# Editing an antibody Fv against a Bacillus SpaA-like protein

The target is a SpaA-like prealbumin fold domain-containing protein from Bacillus, possibly just one domain of it.

Target sequence: MINDLKTGAVQLTKLGEKDDVLEGAEFKLVDANGKEIKTGLVTDQNGKIIVNDLKPGTYQFVETKAPFGHELDETPVTFAIPFNPEKLVSV

Starting Fv, with heavy and light chains each numbered sequentially: VH: EVQLQQSGAELVKPGASVKLSCTASGFTLTDYAIHWVKQRPEQGLEWIGRIDPKNGDTRYDPKFQGKATITADTSSNSAYLQVSSLTSEDTAVYYCARPPDHDDDDDYWGQGTSVTVSS VL: DIQMTQTTSSLSASLGDRVTISCRASQDIKSGLNWYQQKPDGTVKLLIYYAKNLQSGVPSRFSGSGSGTDYSLTISNLEQEDVATYFCQQDFSLPHTFGGGTKLEIK

Co-folded model of the target and the binder:
């Protein structure tokens, strides 16, 4: 039996020390327990990644490759998709 | 039948190390995150850390960084918790667990391993 | 670290009662909250995940509620098998952390 679940989306923005956007950073997306959901996510020319179709739950972005000229920062960026999501989550 | 079977009770001396095992039946252990939880006598549960599926990355509570080491081994279908430089604070029951994830709603806990650190 | 507080360390209730166990997080955990049951023999199992989702095989008399920093577990029609210690746990942020537990007894 399959019920349609409402899903949400998230936008990540990668910024440098001068608040400039950073293209070319690679990330993975994992759930609260470390299960990989998506890999190979790369920030675009506006320093952004958008991921759609996420079920309600807790997630983390983890940088897997630093943008050119920068050091890798593997600190997880945590966000949640709420029940009945209506807005893009921004991190 | 799916289960996590933990190694037997340990009586150890201060300053030593102990390595506890957690063996999976009915699933491939390294396909799932395995968490370790500590419970001191008459006290609550304390998350130690986890080992992530496939790649084997580990995450620890800072309180256990350098004290605890989590590993996993595909050939034995087991995860391990090593606790080093034992003191009386390490006397506890240690649990392994496979919590639900994005792809699998099942929850499994081992039966716990009692470690007693005694002079 | 996110601290999880269960201010009631023990409570006593009668068979058939409805009991509510509270849990407070030190910061918003966005419903990343689980409830675990530990029986007197040490057996641990998950009851509720992501604040209000009932784990498979758990009786429907268990329910979870709350958001933000304040969460609750409710047990309706209390049964003898519900004698246990109940722990909340957040998995929103590393390190995952447990509340101190609430021991439930039948009087």
């Amino acid at each position: 039996m399959i019920n349609d679940l409402k899903t949400g989306a998230v936008q990540l923005t990668k910024l440098g020390e001068k608040d400039d956007v950073l293209e070319g950073a690679e990330f993975k997306l994992v759930d609260a327990n470390g299960k990989e959901i998506k890999t190979g996510l790369v920030t675009d020319q506006n320093g952004k990644i958008i991921v759609n179709d996420l079920k309600p739950g807790t997630y983390q972005f983890v940088e897997t490759k630093a943008p050119f000229g920068h050091e890798l920062d593997e600190t997880p960026v945590t966000f949640a998709i709420p029940f009945n999501p209506e807005k893009l989550v921004s991190v | 039948e799916v289960q996590l079977q933990q190694s037997g009770a340990e009586l150890v001396k201060p300053g030593a190390s102990v390595k506890l095992s957690c063996t999976a039946s009915g699933f491939t252990l390294t396909d799932y995150a395995i968490h370790w939880v500590k419970q001191r006598p008459e006290q609550g549960l304390e998350w130690i850390g986890r080992i992530d599926p496939k790649n084997g990355d580990t995450r620890y509570d800072p309180k256990f960084q350098g004290k605890a080491t989590i590993t996993a081994d595909t050939s034995s279908n087991s995860a391990y918790l090593q606790v080093s430089s034992l003191t009386s604070e390490d006397t506890a029951v240690y649990y392994c667990a496979r919590p639900p994830d994005h792809d699998d709603d099942d929850d499994y806990w081992g039966q716990g391993t009692s470690v007693t650190v005694s002079s | 670290d996110i601290q999880m507080t269960q201010t009631t360390s023990s409570l006593s209730a009668s068979l058939g009662d409805r009991v509510t166990i509270s849990c407070r997080a030190s910061q918003d955990i966005k419903s990343g909250l689980n409830w675990y049951q530990q029986k007197p023999d040490g057996t641990v199992k998950l009851l509720i995940y992501y604040a209000k989702n009932l784990q498979s095989g758990v009786p429907s008399r268990f329910s979870g509620s709350g958001s933000g920093t304040d969460y609750s577990l409710t047990i309706s029609n209390l049964e003898q098998e519900d004698v246990a210690t109940y722990f909340c746990q957040q998995d929103f942020s590393l390190p995952h952390t447990f509340g101190g537990g609430t021991k439930l007894e039948i009087k």

All structures and binding changes here come from a computed prediction for each variant, not from measurement.

## 1. Heavy P53Q/R59Q

Against the starting sequence, heavy P53Q/R59Q is predicted to leave binding about the same. In CDR-H2, P53 rests against target G34 and K35, and glutamine keeps only the K35 contact. Heavy position 59 makes no consistent contact either way. New interactions nearby, including a hydrogen bond from heavy N55 to target E36, may offset the loss. The starting design remains the parent sequence.

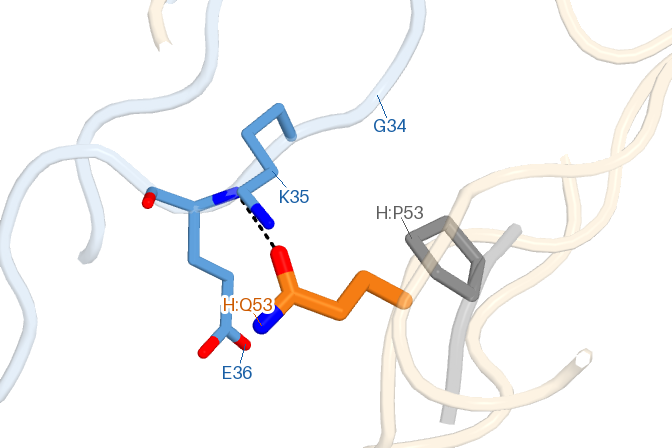
Heavy P53Q beside target G34, K35 and E36, with the old side chain gray, the new one orange and target residues blue. Here and below, any dashes link polar atoms that lie close in one sampled model; the description keeps to bonds found in a majority of the models.

## 2. Heavy H102D/light F92L

For heavy H102D/light F92L, the prediction is much weaker binding than the parent sequence. H102, in CDR-H3, lies against target D31, I37 and K55 and hydrogen-bonds to D31 through its backbone. F92, in CDR-L3, covers target T58 and T78. The variant cannot be placed reliably on the target. An aspartate could repel target D31, and leucine offers less surface than phenylalanine, but either edit might be responsible.

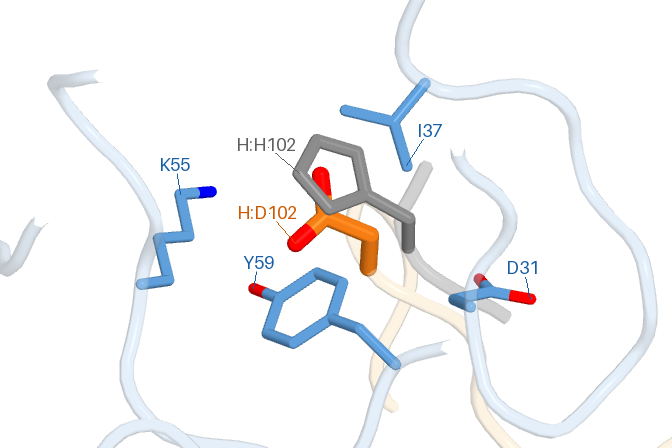
Heavy H102D among target D31, I37, K55 and Y59.

## 3. Light D91E

With light D91E, the complex is predicted to form more readily. This CDR-L3 aspartate sits against target A32, whereas the longer glutamate only grazes A32, N33 and T58, which hardly explains a gain. The benefit may be indirect: heavy R50 gains a hydrogen bond to the target N33 backbone and heavy D101 a salt bridge to target K35, although heavy P99 and D103 lose some packing. The edit joins the parent sequence.

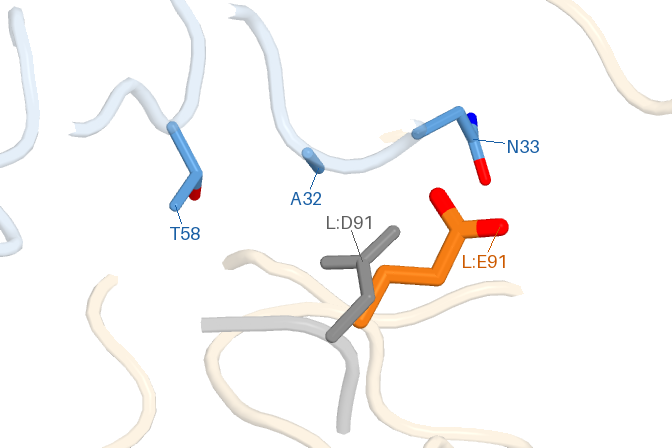
Light D91E near target A32, N33 and T58.

## 4. Light K52R

The light K52R variant comes out as an equivalent binder in the prediction. Lysine and arginine at this CDR-L2 position both lean on target F83. Each offers a long, flexible chain with a positive tip, so the ring probably meets much the same surface. The edit is not kept.

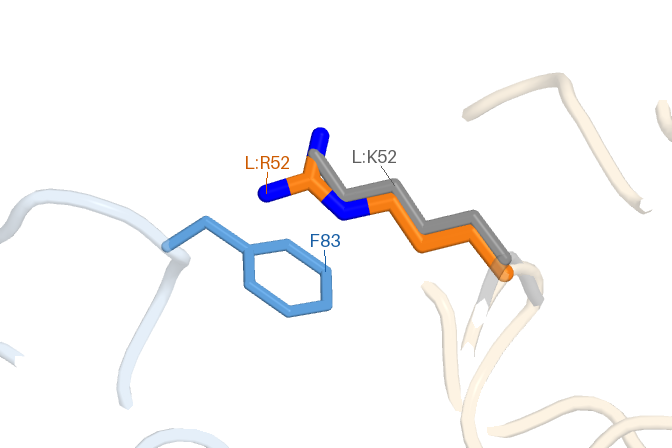
Light K52R next to target F83.

## 5. Heavy D101Q/light F92H

Against the parent sequence, heavy D101Q/light F92H is predicted to make a far poorer binder. D101, in CDR-H3, sits near the like charge of target D31, but also lies along target K35 and pairs with its charge. Glutamine cannot make that salt bridge, and histidine puts a smaller, more polar ring at light position 92. With no dependable bound structure, neither explanation can be singled out.

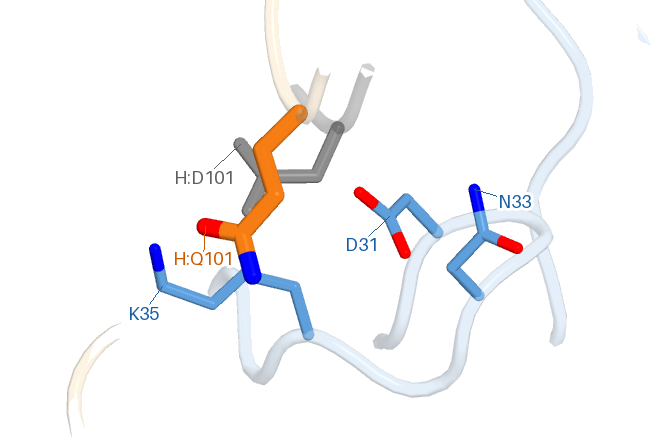
Heavy D101Q laid onto the parent sequence's pose, with target D31, N33 and K35.

## 6. Light G32Q

For light G32Q, the computed call is weaker binding. The CDR-L1 glycine only brushes target T58, while glutamine presses against it and adds a hydrogen bond. Elsewhere, heavy H102 loses its packing with target K55 and heavy D103 regains contact with target K35. Fitting a side chain here may shift the Fv enough to outweigh the new bond, so judge an added contact together with the rest of the interface.

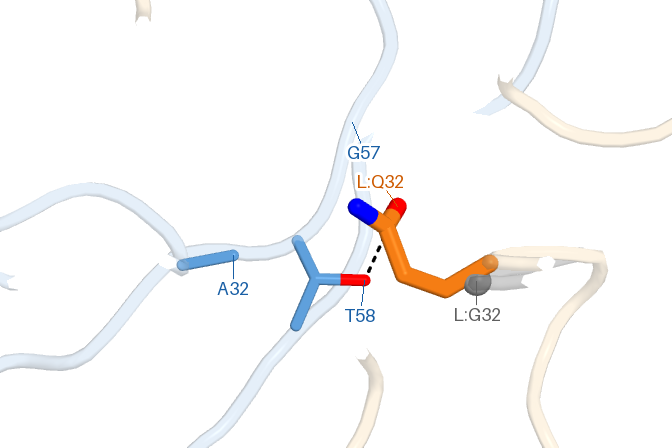
Light G32Q beside target A32, G57 and T58.

## 7. Light K52Y

With light K52Y, the complex is expected to form about as readily as before. Tyrosine takes over the lysine's contact with target F83, while heavy H102 stops resting on target K55. Pairing aromatic rings brings no net gain here, and the similar results for lysine, arginine and tyrosine suggest a tolerant position. The parent sequence keeps lysine.

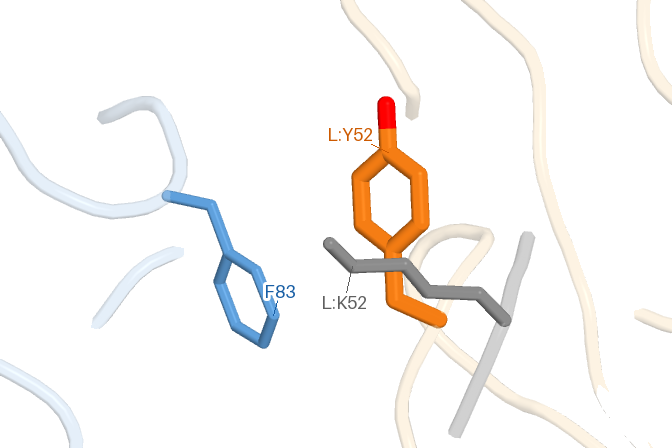
Light K52Y next to target F83.

## 8. Heavy P99N

The heavy P99N variant is predicted to be a severely impaired binder. This CDR-H3 proline makes only glancing contact with target N33 in the parent sequence, yet without it no convincing complex emerges. Direct contact doesn't explain so large a loss. Proline restricts the backbone, so it plausibly holds the loop in a shape that presents heavy P100, D101 and H102 to the target.

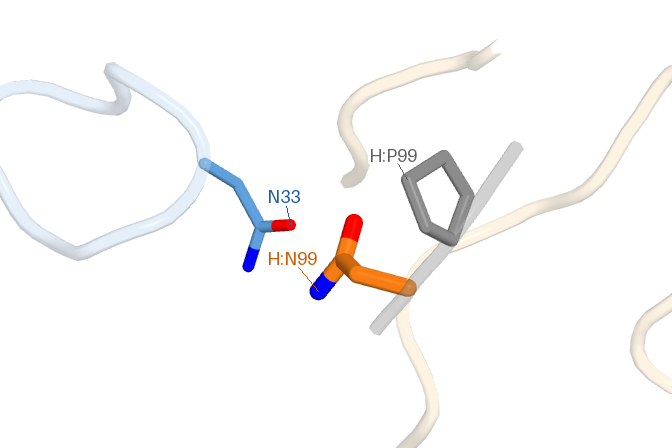
Heavy P99N near target N33.

## 9. Heavy D105Y/light F92I

Compared with the parent sequence, heavy D105Y/light F92I is predicted to give a poorer binder. In CDR-H3, D105 has no lasting target contact, while tyrosine reaches target L5 and hydrogen-bonds to the P56 backbone. Isoleucine at light position 92 keeps target T78 but gives up T58.

The surroundings also rearrange: heavy H102 trades target K55 for K35, and light K30 leaves target A80. The smaller light side chain or the bulky new tyrosine could each be the cause.

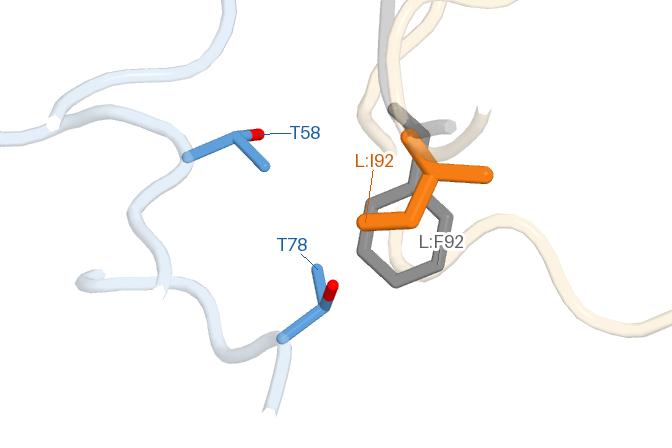
Light F92I beside target T58 and T78.

## 10. Heavy D101E

For heavy D101E, the prediction is a large drop in binding. Glutamate retains the charge that pairs with target K35 and adds just one methylene, yet the variant has no reliable binding mode. Geometry therefore seems to matter as well as charge. A longer acid might misalign with K35, approach target D31 too closely or disturb the loop.

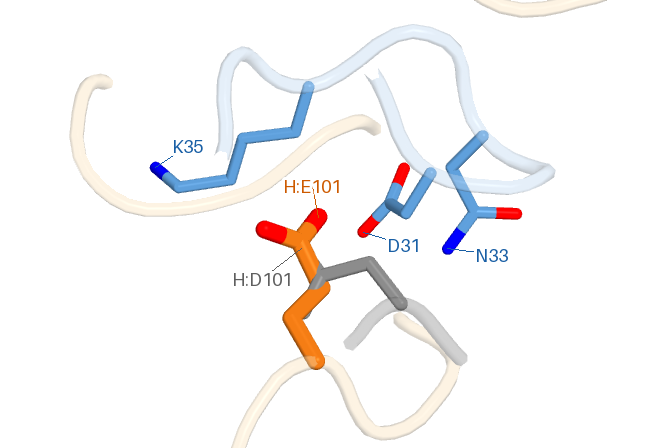
Heavy D101E among target D31, N33 and K35.

## 11. Heavy R50Q/D101L

With heavy R50Q/D101L, the complex is predicted to form far less readily. In the parent sequence, R50 of CDR-H2 hydrogen-bonds to the backbone of target A32 and N33, which the shorter glutamine may not reach. Leucine at heavy position 101 removes the like charge beside target D31, but also any salt bridge to K35. The variant's placement is uncertain, and the edits' effects cannot be separated.

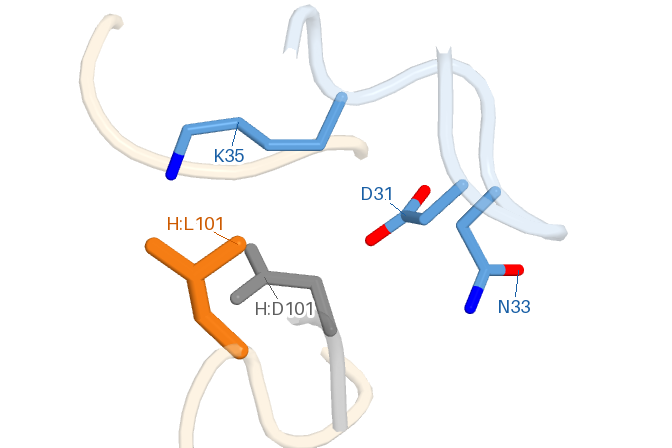
Heavy D101L overlaid on the parent sequence's pose, with target D31, N33 and K35.

## 12. Heavy A33V/light S31Y

The heavy A33V/light S31Y variant is modelled as an improved binder. In CDR-H1, alanine touches target N33, whereas the larger valine lies against G34 and K35. In CDR-L1, serine has no stable partner, whereas tyrosine reaches target F83. The backbone of heavy D31 also gains a hydrogen bond to target K35. Both edits add surface that could help exclude water, though their shares are unknown. Both enter the parent sequence.

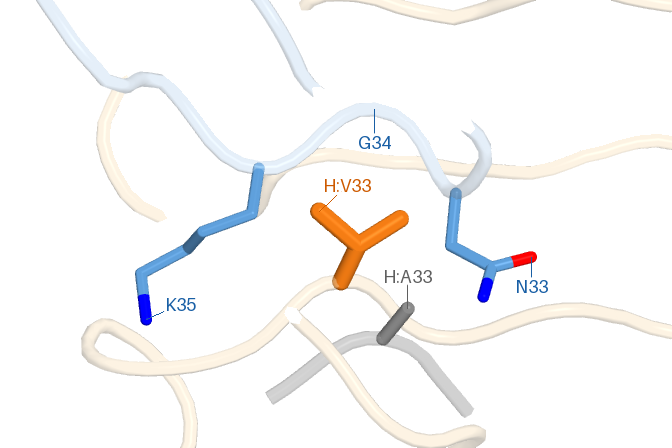
Heavy A33V beside target N33, G34 and K35.

## 13. Light Y31F/E91D

Against this new parent sequence, light Y31F/E91D is predicted to make a better binder. Phenylalanine still meets target F83, suggesting that the tyrosine hydroxyl is dispensable, and aspartate sits on target A32 just as glutamate now does. These unchanged contacts don't explain the gain. E91D undoes an edit that helped earlier, so either its value depends on context or Y31F outweighs the cost. Both edits are carried forward.

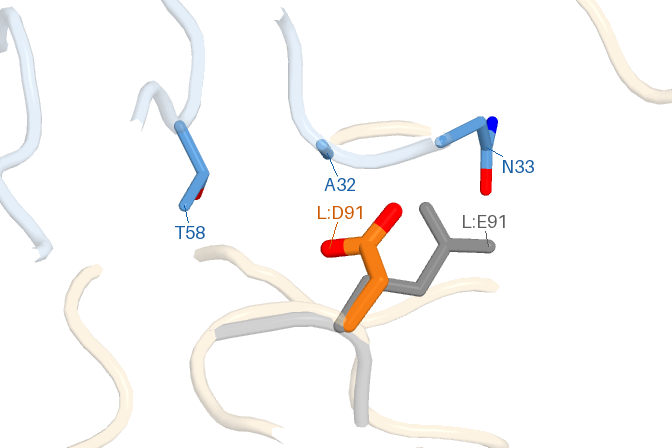
Light E91D near target A32, N33 and T58.

## 14. Heavy P99I/light F31V

For heavy P99I/light F31V, the computed call is greatly weakened binding. In the parent sequence, the proline rests on target N33 and the phenylalanine on target F83, but the variant yields no trustworthy complex. Losing the proline's rigidity would fit the P99N result, though valine may also be too short to reach F83.

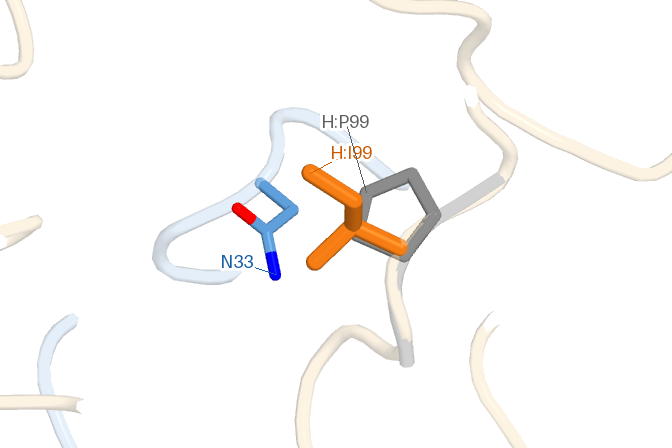
Heavy P99I laid onto the parent sequence's pose, near target N33.

## 15. Heavy V33S

With heavy V33S, the complex is expected to form less readily. Serine exchanges valine's packing against target G34 and K35 for a hydrogen bond to the target N33 backbone. CDR-H3 picks up other packing, but heavy D101 loses its salt bridge to target K35 and heavy H102 its side-chain bond to target D31. Valine's nonpolar bulk may help hold K35 where that loop can use it.

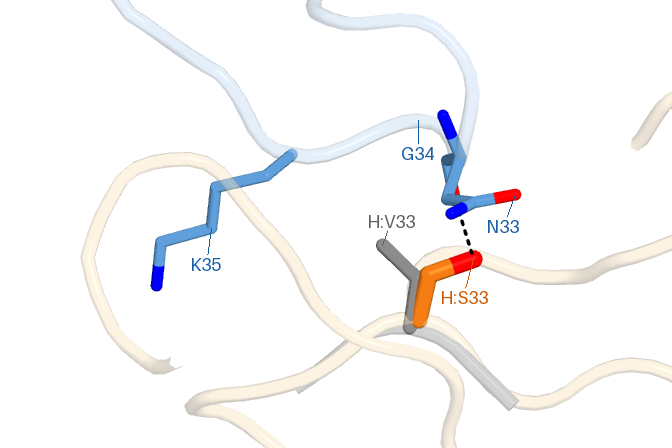
Heavy V33S beside target N33, G34 and K35.

## 16. Heavy H102Y

The heavy H102Y variant is predicted to be an equivalent binder. Tyrosine keeps the backbone hydrogen bond to target D31 and the contact with I37, but loses histidine's side-chain bond to D31 and its packing against K35. In return, it reaches target K55 and Y59 and hydrogen-bonds to the D53 backbone. The trade appears even, and histidine stays in the parent sequence.

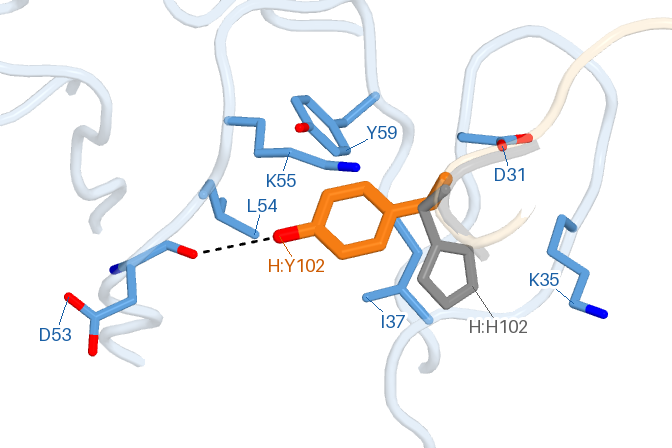
Heavy H102Y among target D31, K35, I37, D53, K55 and Y59.

## 17. Heavy N55F

Relative to the parent sequence, heavy N55F is predicted to leave a poorer binder. The CDR-H2 asparagine hydrogen-bonds to target E36, while phenylalanine can only lie against it. Covering a carboxylate with a nonpolar ring while removing its bonding partner is probably costly. Heavy H102 also loses its side-chain hydrogen bond to target D31.

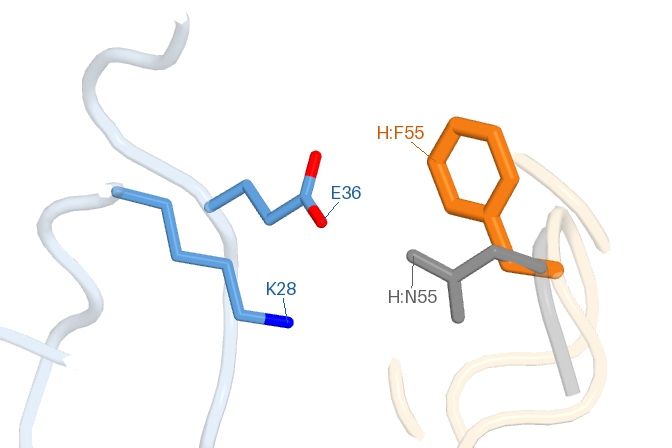
Heavy N55F near target K28 and E36.

## 18. Heavy H102L/light K30V

For heavy H102L/light K30V, the prediction is weaker binding. Leucine contacts target I37 and K55 but makes none of histidine's hydrogen bonds to target D31. In CDR-L1, valine touches target A80 as lysine does, while light Y50 loses its bond to the target G57 backbone. The missing D31 bonds are a plausible cause, but K30V may contribute too.

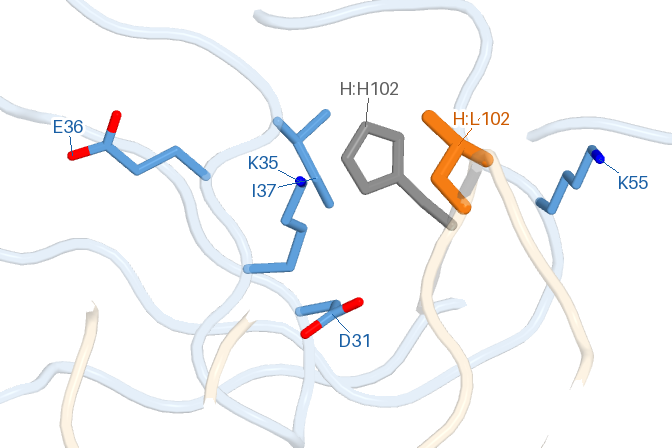
Heavy H102L among target D31, K35, E36, I37 and K55.

## The resulting design

The best design is variant 13, which is predicted to bind far better than the start and has a confidently modelled interface. Since light position 91 returns to aspartate, its only net edits are heavy A33V/light S31F.

Final sequence: VH: EVQLQQSGAELVKPGASVKLSCTASGFTLTDYVIHWVKQRPEQGLEWIGRIDPKNGDTRYDPKFQGKATITADTSSNSAYLQVSSLTSEDTAVYYCARPPDHDDDDDYWGQGTSVTVSS VL: DIQMTQTTSSLSASLGDRVTISCRASQDIKFGLNWYQQKPDGTVKLLIYYAKNLQSGVPSRFSGSGSGTDYSLTISNLEQEDVATYFCQQDFSLPHTFGGGTKLEIK

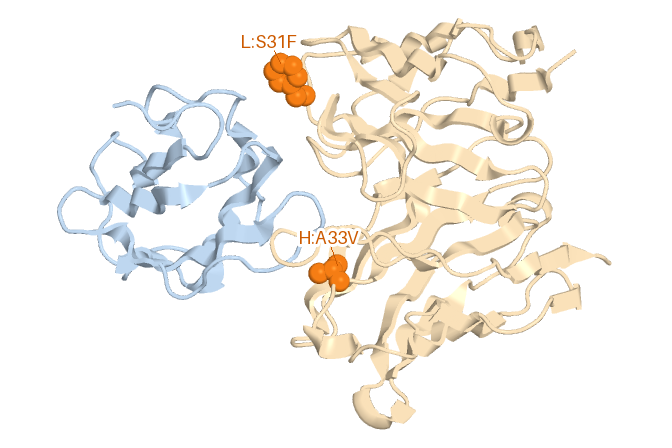
The whole final complex, with the target pale blue, the binder pale orange and side chains that differ from the start as orange spheres.

## What this target wants from a binder

The predictions favor a precise, largely polar fit around the target loop from D31 to E36. Heavy H35, R50 and P100 and light H96 hydrogen-bond to target A32 or N33. In CDR-H3, the preferred residues are proline at 99, probably for shape, and aspartate at 101, facing target K35. Heavy position 102 accepts histidine or tyrosine, both of which keep a backbone bond to target D31. Valine suits heavy position 33 better than serine, and heavy position 55 does better with a hydrogen-bonding partner for target E36. Salt bridges from heavy K54 to target E36 and heavy D57 to target K28 complete this side.

On the light chain, the favored design places aromatics on the neighboring surface: F31 and Y50 at target F83, and F92 at target T78. Every replacement of F92 lowers predicted binding, though always alongside another edit. Light position 52 tolerates lysine, arginine or tyrosine, and either acid can serve at light position 91.

The predictions argue most strongly against replacing heavy P99 or D101, even with glutamate for the latter. They also disfavor glutamine in place of light G32 and a nonpolar ring against target E36, although each makes a new contact.